# A nanobody against a DUF86 domain-containing protein

The surface this nanobody covers on its target, a DUF86 domain-containing protein, is mostly helical, with a short stretch of loop. It mixes hydrophobic, polar and charged side chains.

Target sequence: MKNDLLYVSNIQESIEAIESYTLEGKETFMQTRMIQDAVIRNFEVIGEATKRLSPEFRANLALFRYYCP

Starting nanobody: QVQLVESGGGLVQAGGSLRLSCAASGSISGVKRTGWYRQAPGKQRELVATIISDGSTLYADSVKGRFTISRDNAKNTVYLQMNSLKPEDTAVYYCRHYLKRGRSIQSYWGQGTQVTVSS

The two are predicted to dock like this:
């Protein structure tokens, strides 16, 4: 579906944001509310975008995992 | 290697404004995150503002609405605009860049710039 590329882009951007916010590790994350809030918000974006992916796209992702260990 | 130089600190009256600069002197290709931290005497260093590579920003509650972090990619400089300053903002302010080199994370600190807010 044409919309699947938009949802994948949102997922990728949110994963990259989570990585950038958590560079200092678990202890800083647990002690820093603004980082926690940002990470939670990005997981919500990932979850919503994932729910909107078409079944066809999900099948292609499974095939990609198979070839890309 | 990257050297970071903070500037723009000083003495200012409560309610005033300052703009801090964090200029990089070496390659910062691949910087994933920049943060401004502050440390008041007798206190632990704390993160007050951060900007990531997509331009998204976060602020500590104590500075939200008063401080703005921004990045000028052409000048390899990150700024902290501090408005409505309070005596509680008195601290040494440090910038820190985070880079991802392969699987490892490297970060660099500046030397710090003093901000003193008088009542």
């Amino acid at each position: 579906m044409k919309n699947d590329l938009l949802y994948v882009s949102n997922i990728q951007e949110s994963i990259e944001a989570i990585e950038s916010y958590t560079l200092e590790g678990k202890e800083t994350f647990m002690q820093t509310r603004m980082i926690q809030d940002a990470v939670i918000r990005n997981f919500e974006v990932i979850g919503e975008a994932t729910k909107r992916l078409s079944p066809e796209f999900r099948a292609n992702l499974a095939l990609f995992r198979y070839y890309c260990p | 290697q990257v050297q970071l130089v903070e500037s723009g600190g000083g003495l200012v009256q409560a309610g005033g404004s300052l703009r801090l600069s964090c200029a990089a002197s070496g390659s910062i290709s691949g910087v994933k995150r920049t943060g401004w931290y502050r440390q008041a005497p007798g206190k632990q260093r704390e993160l007050v503002a951060t900007i990531i590579s997509d331009g998204s920003t976060l602020y500590a509650d104590s500075v939200k609405g008063r401080f703005t972090i921004s990045r000028d990619n052409a000048k390899n400089t990150v700024y902290l605009q501090m408005n409505s300053l309070k005596p509680e903002d008195t601290a040494v302010y440090y910038c820190r860049h985070y880079l991802k080199r392969g699987r490892s994370i490297q970060s660099y600190w500046g030397q710090g710039t003093q901000v003193t807010v008088s009542s």

Residues are numbered sequentially along each chain, without an antibody numbering scheme. Every structure here is a model, and every effect on binding comes from calculation rather than experiment. Each step makes substitutions in the template, the best design so far. The starting nanobody has no reliably modelled position on the target.

## 1. S56E + Y59L

Both substitutions fall in the binder's CDR2, where neither original residue has an assignable contact. The sequence containing them is predicted to bind about as tightly as the template. Its placement is also uncertain, so we learn little about either position, and the template stays.

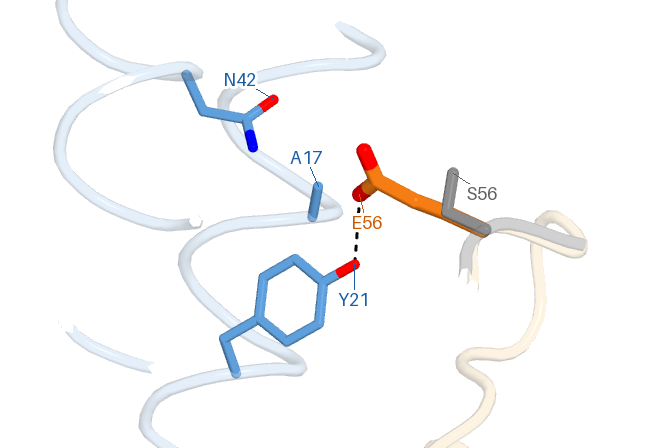
S56E with target A17, Y21 and N42; in close-ups the old side chain is gray, the new one orange and target residues blue. The close-ups each come from a single predicted structure, whose polar contacts are dashed; some don't hold up in repeat predictions, and the text doesn't count them.

## 2. Y59I

Binder Y59, still without a known partner, becomes a branched aliphatic residue. The predicted call is no change. Like leucine, isoleucine fails to settle the complex and is not kept.

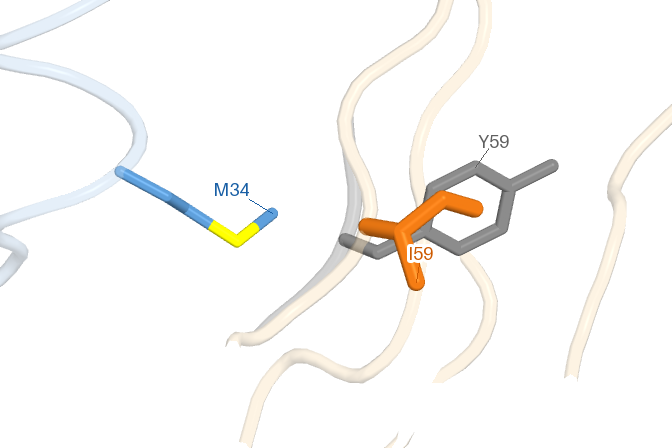
Y59I with target M34.

## 3. R33L + I52M

The binder loses a charge in CDR1 and gains a more flexible side chain in CDR2, neither site having defined contacts. Modelled binding trails the template's. With no dependable structure before or after, we cannot say which substitution is responsible.

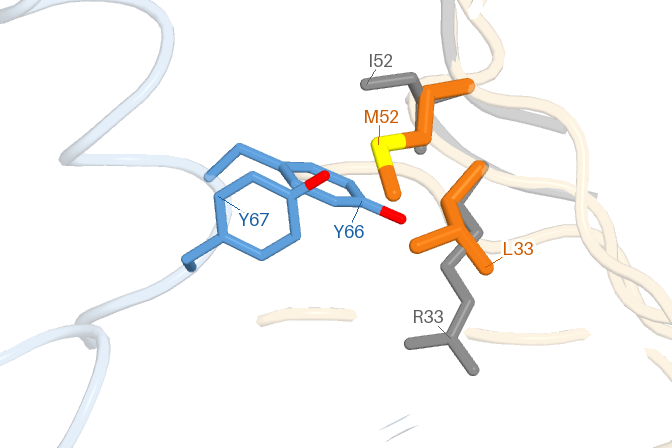
R33L + I52M with target Y66 and Y67, the old binder overlaid on the new pose.

## 4. L58A + K100R

Binder L58 in CDR2 shrinks, while K100 in CDR3 changes but stays positive. Neither has established contacts. The computed consequence is strengthened binding, and the variant becomes the template.

A credible complex now appears, with A58 against target M34 and R100 forming a salt bridge to target E19. Less bulk may let CDR2 approach, or arginine may help anchor CDR3; this step cannot separate them.

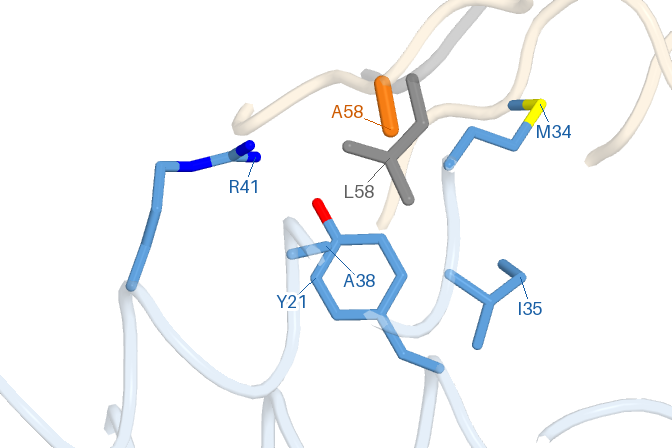
L58A with target Y21, M34, I35, A38 and R41.

## 5. R33S + T50S

Binder R33 hydrogen-bonds to the backbone of target S20 and Y21 and forms a salt bridge with target E24. Binder T50, in CDR2, rests against target Y21 and M34. The variant is expected to bind far less tightly, and it loses its defined placement. Serine lacks both arginine's charged reach and threonine's methyl group, so either loss could contribute.

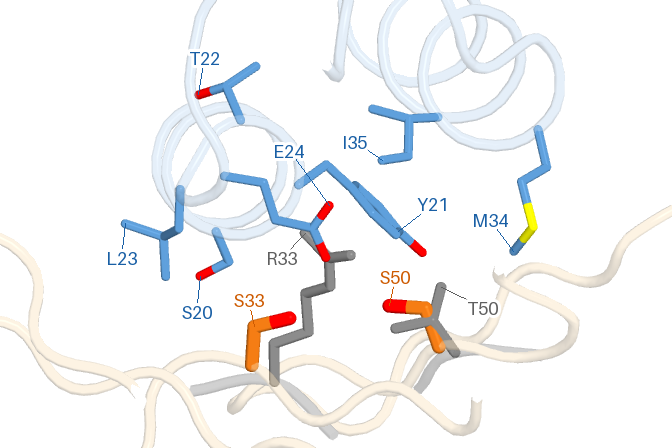
R33S + T50S with target residues S20 through E24, M34 and I35.

## 6. I52Y

Binder I52 nestles against target A17, S20 and Y21. The sequence containing tyrosine here is predicted to bind much more loosely. No trustworthy complex remains, perhaps because the large ring does not fit where isoleucine sits.

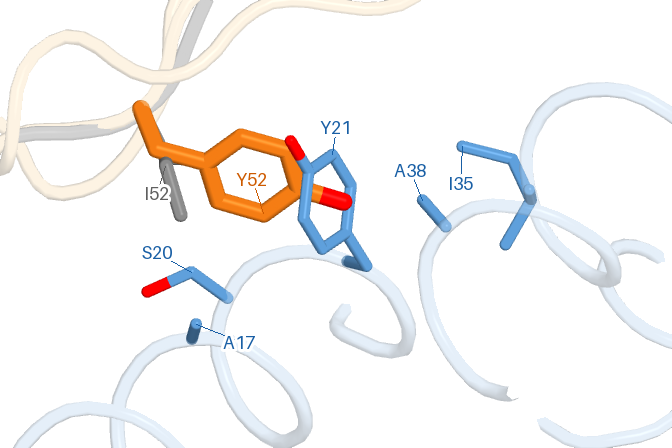
I52Y with target A17, S20, Y21, I35 and A38, the variant overlaid on the earlier design's pose.

## 7. I52V

The same binder residue, lying against target A17, S20 and Y21, now loses one carbon. The computed call is a loss, again with uncertain placement. Valine may underfill the space that tyrosine overfills, which suggests a close requirement for size and shape.

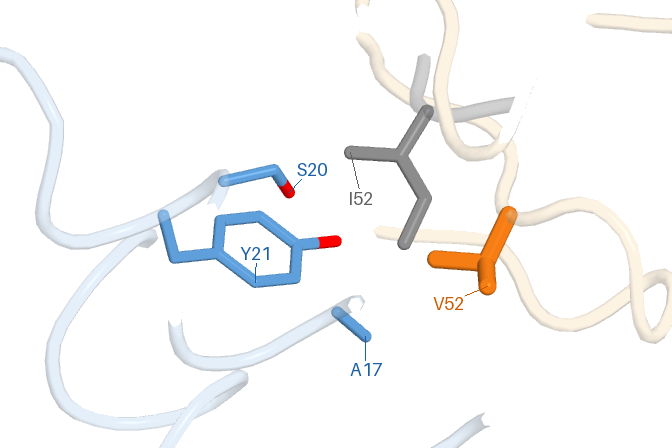
I52V with target A17, S20 and Y21.

## 8. S56T

Binder S56 only grazes target Y21, and threonine keeps its hydroxyl while adding a methyl group. Predicted binding falls behind the template's. The pose becomes unreliable, possibly because a branched side chain crowds this part of CDR2.

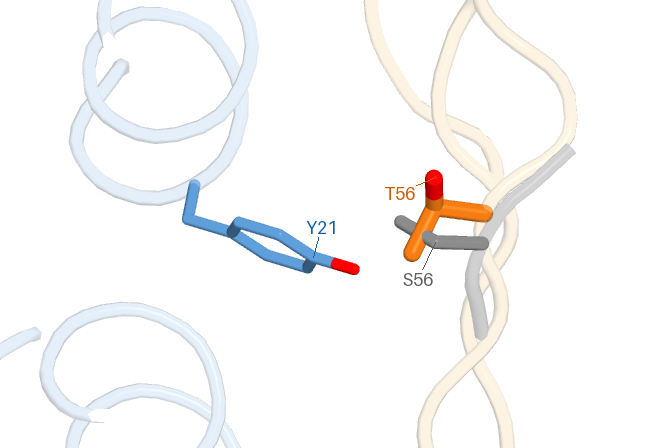
S56T with target Y21.

## 9. I105V

Binder I105, in CDR3, leans on L23 in the target's loop. The modelled consequence of shortening it is stronger binding, so V105 joins the template. Valine retains the L23 contact. It may fit more comfortably, but the contacts alone do not explain the gain.

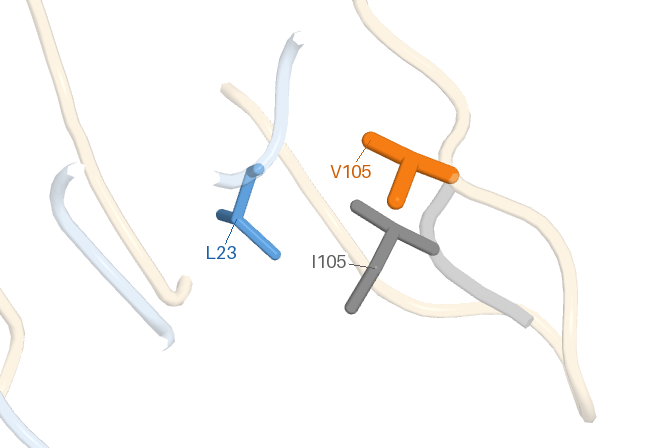
I105V with target L23.

## 10. R33V

In this template, binder R33 hydrogen-bonds to the backbone of target Y21 and pairs with target E24. The valine variant is expected to bind far less tightly, and it has no convincing pose. Valine can supply neither interaction. This single substitution isolates the arginine's importance and agrees with the losses in steps 3 and 5.

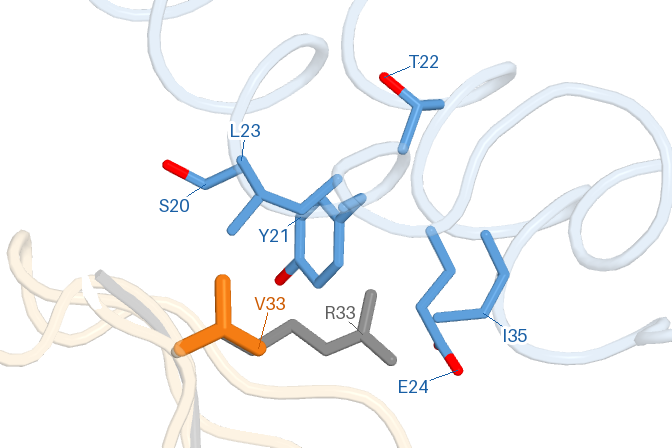
R33V with target residues S20 through E24 and I35, the variant overlaid on the earlier design's pose.

## 11. S56A

Binder S56 now donates or accepts a hydrogen bond at target Y21. The sequence containing alanine is predicted to bind more loosely. A56 merely brushes Y21, so the missing hydroxyl is the likely cause. Together with step 8, this suggests that the position needs a polar group on a small, unbranched side chain.

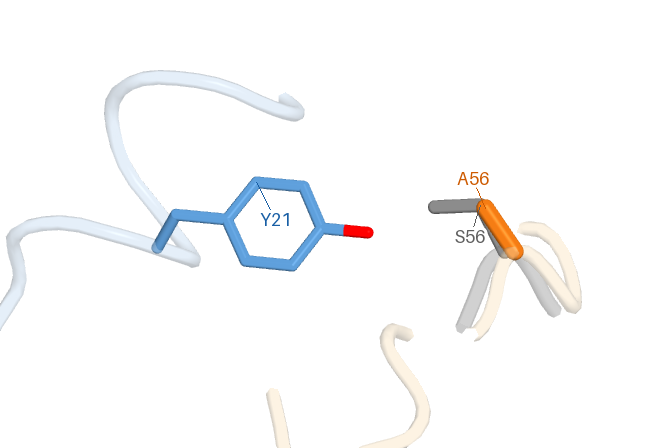
S56A with target Y21.

## 12. Y98F

Binder Y98, in CDR3, lies against target E24 and hydrogen-bonds to it. The predicted call for removing its hydroxyl is a gain, and F98 is carried forward.

The ring now contacts target L23 as well as E24, while binder framework residue Y37 gains a hydrogen bond to E24. Deleting a hydrogen bond probably costs little when a neighbour can replace it, and the added hydrophobic packing may tip the balance.

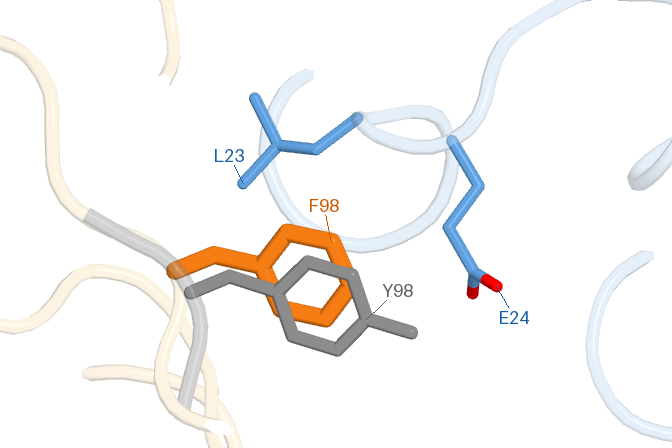
Y98F with target L23 and E24.

## 13. R100K

Binder R100, salt-bridged to target E19, reverts to lysine. Modelled binding resembles the template's, which keeps arginine. K100 lies against target L23 instead, so the salt bridge seems dispensable here. This hints that L58A mattered more in step 4, although the background has since changed.

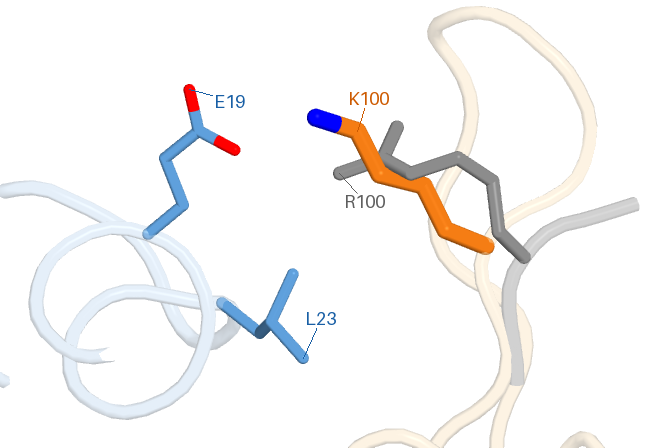
R100K with target E19 and L23.

## 14. K32T

Binder K32, in CDR1, makes only glancing contact with target S20 and L23. The computed consequence of threonine is weakened binding. T32 touches the same residues just as lightly, but binder S56 and the backbone of binder T57 lose their hydrogen bonds to target Y21. The effect may therefore be indirect, through a shift in how CDR2 sits.

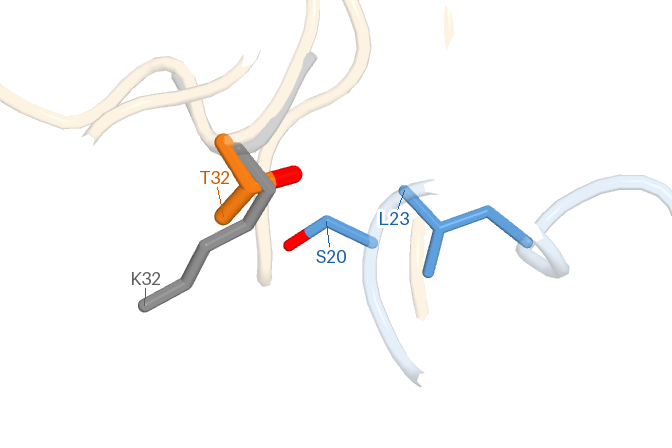
K32T with target S20 and L23.

## 15. A58S

Binder A58 lightly touches target Y21, M34, A38 and R41. The serine variant is expected to bind less tightly than the template.

S58 forms hydrogen bonds to target Y21 and R41, yet binder S56 loses its bond to Y21, and the binder T57 backbone loses those to Y21 and R41. The new hydroxyl appears to compete with a better existing network.

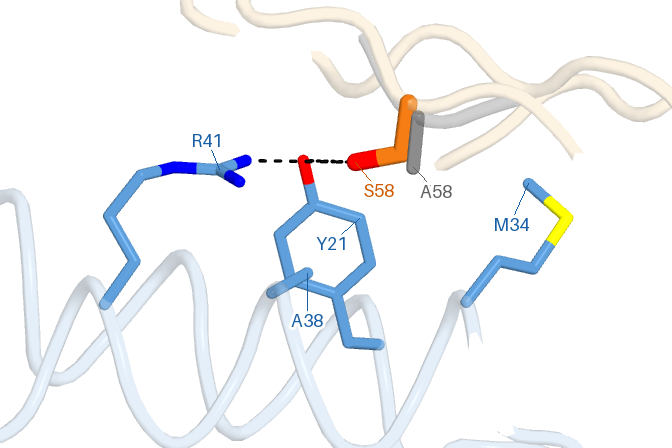
A58S with target Y21, M34, A38 and R41.

## 16. D54S + L99I

Binder D54, in CDR2, skims target E13 and A17, while L99 in CDR3 has no persistent target contact. The sequence containing both substitutions is predicted to bind more tightly and becomes the template.

Neither new residue steadily touches the target, but the backbone of binder S56 gains a hydrogen bond to target Y21. Removing a negative charge near E13 may relieve repulsion, or I99 may adjust CDR3. Neither substitution is tested alone.

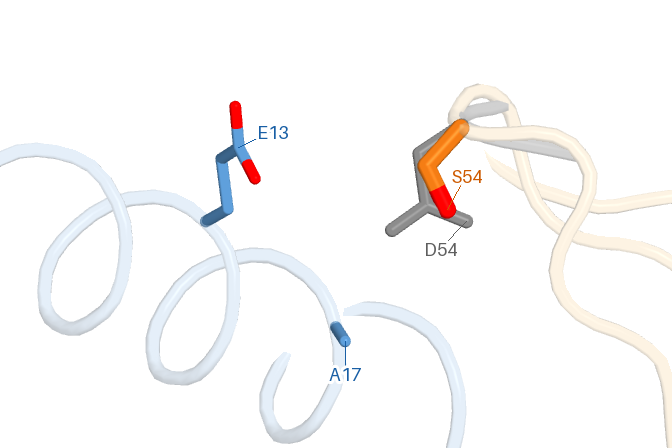
D54S with target E13 and A17.

## 17. T50H

Binder T50 sits against target Y21. The computed call for histidine is a large loss. H50 contacts target M34 as well as Y21, but the hydrogen bonds from binder S56 and the T57 backbone to Y21 disappear. The bulkier ring probably pushes CDR2 out of register, costing more than the extra packing returns.

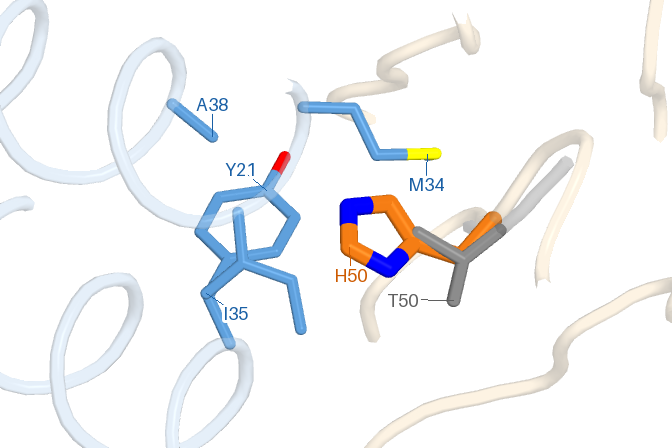
T50H with target Y21, M34, I35 and A38.

## 18. A58G + Y59Q

Binder A58 is in light contact with target Y21, M34 and A38, and binder Y59 grazes M34. Predicted binding falls far behind the template's. G58 no longer reaches A38, while Q59 still brushes M34. Such small contact changes hardly explain the drop. Glycine's flexibility or the loss of the aromatic ring may destabilize CDR2.

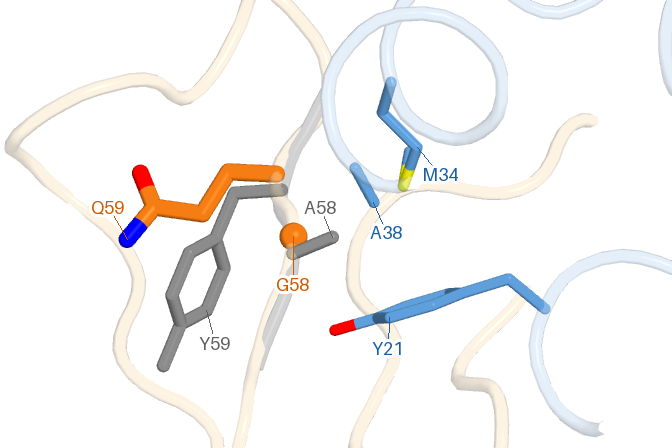
A58G + Y59Q with target Y21, M34 and A38.

## What this target wants from a binder

The best design comes from step 16 and carries D54S + L58A + Y98F + L99I + K100R + I105V. It is predicted to bind far better than the start, with a confidently modelled interface.

Final nanobody: QVQLVESGGGLVQAGGSLRLSCAASGSISGVKRTGWYRQAPGKQRELVATIISSGSTAYADSVKGRFTISRDNAKNTVYLQMNSLKPEDTAVYYCRHFIRRGRSVQSYWGQGTQVTVSS

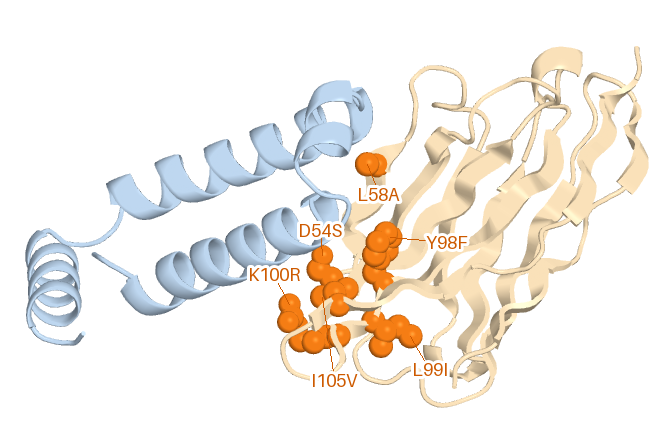
The whole final complex, with the target pale blue, the binder pale orange and side chains that differ from the start as orange spheres.

The predictions favor a binder organized around target Y21 and E24. At Y21, they favor a close-fitting CDR2: a compact threonine at 50, isoleucine at 52, a hydrogen-bonding serine at 56 and alanine at 58. These leave the binder's T57 backbone able to bond to target Y21 and R41.

At target E24, they favor the long, positive arginine at binder position 33, which also reaches the backbone of target S20 and Y21. Binder R96 adds a salt bridge to E24 and Y37 a hydrogen bond, though neither is varied here. Hydrophobic side chains complete the interface, with binder F98 and V105 on target L23, and the untested framework residue L47 on target M34 and I35.

Binder position 100 accepts lysine or arginine, whereas K32 is better left alone. The predictions argue against replacing binder R33, resizing I52, enlarging T50, branching or dehydroxylating S56, adding a hydroxyl at 58, or combining A58G with Y59Q. Above all, they disfavor new contacts that cost CDR2 its hydrogen bonds to target Y21.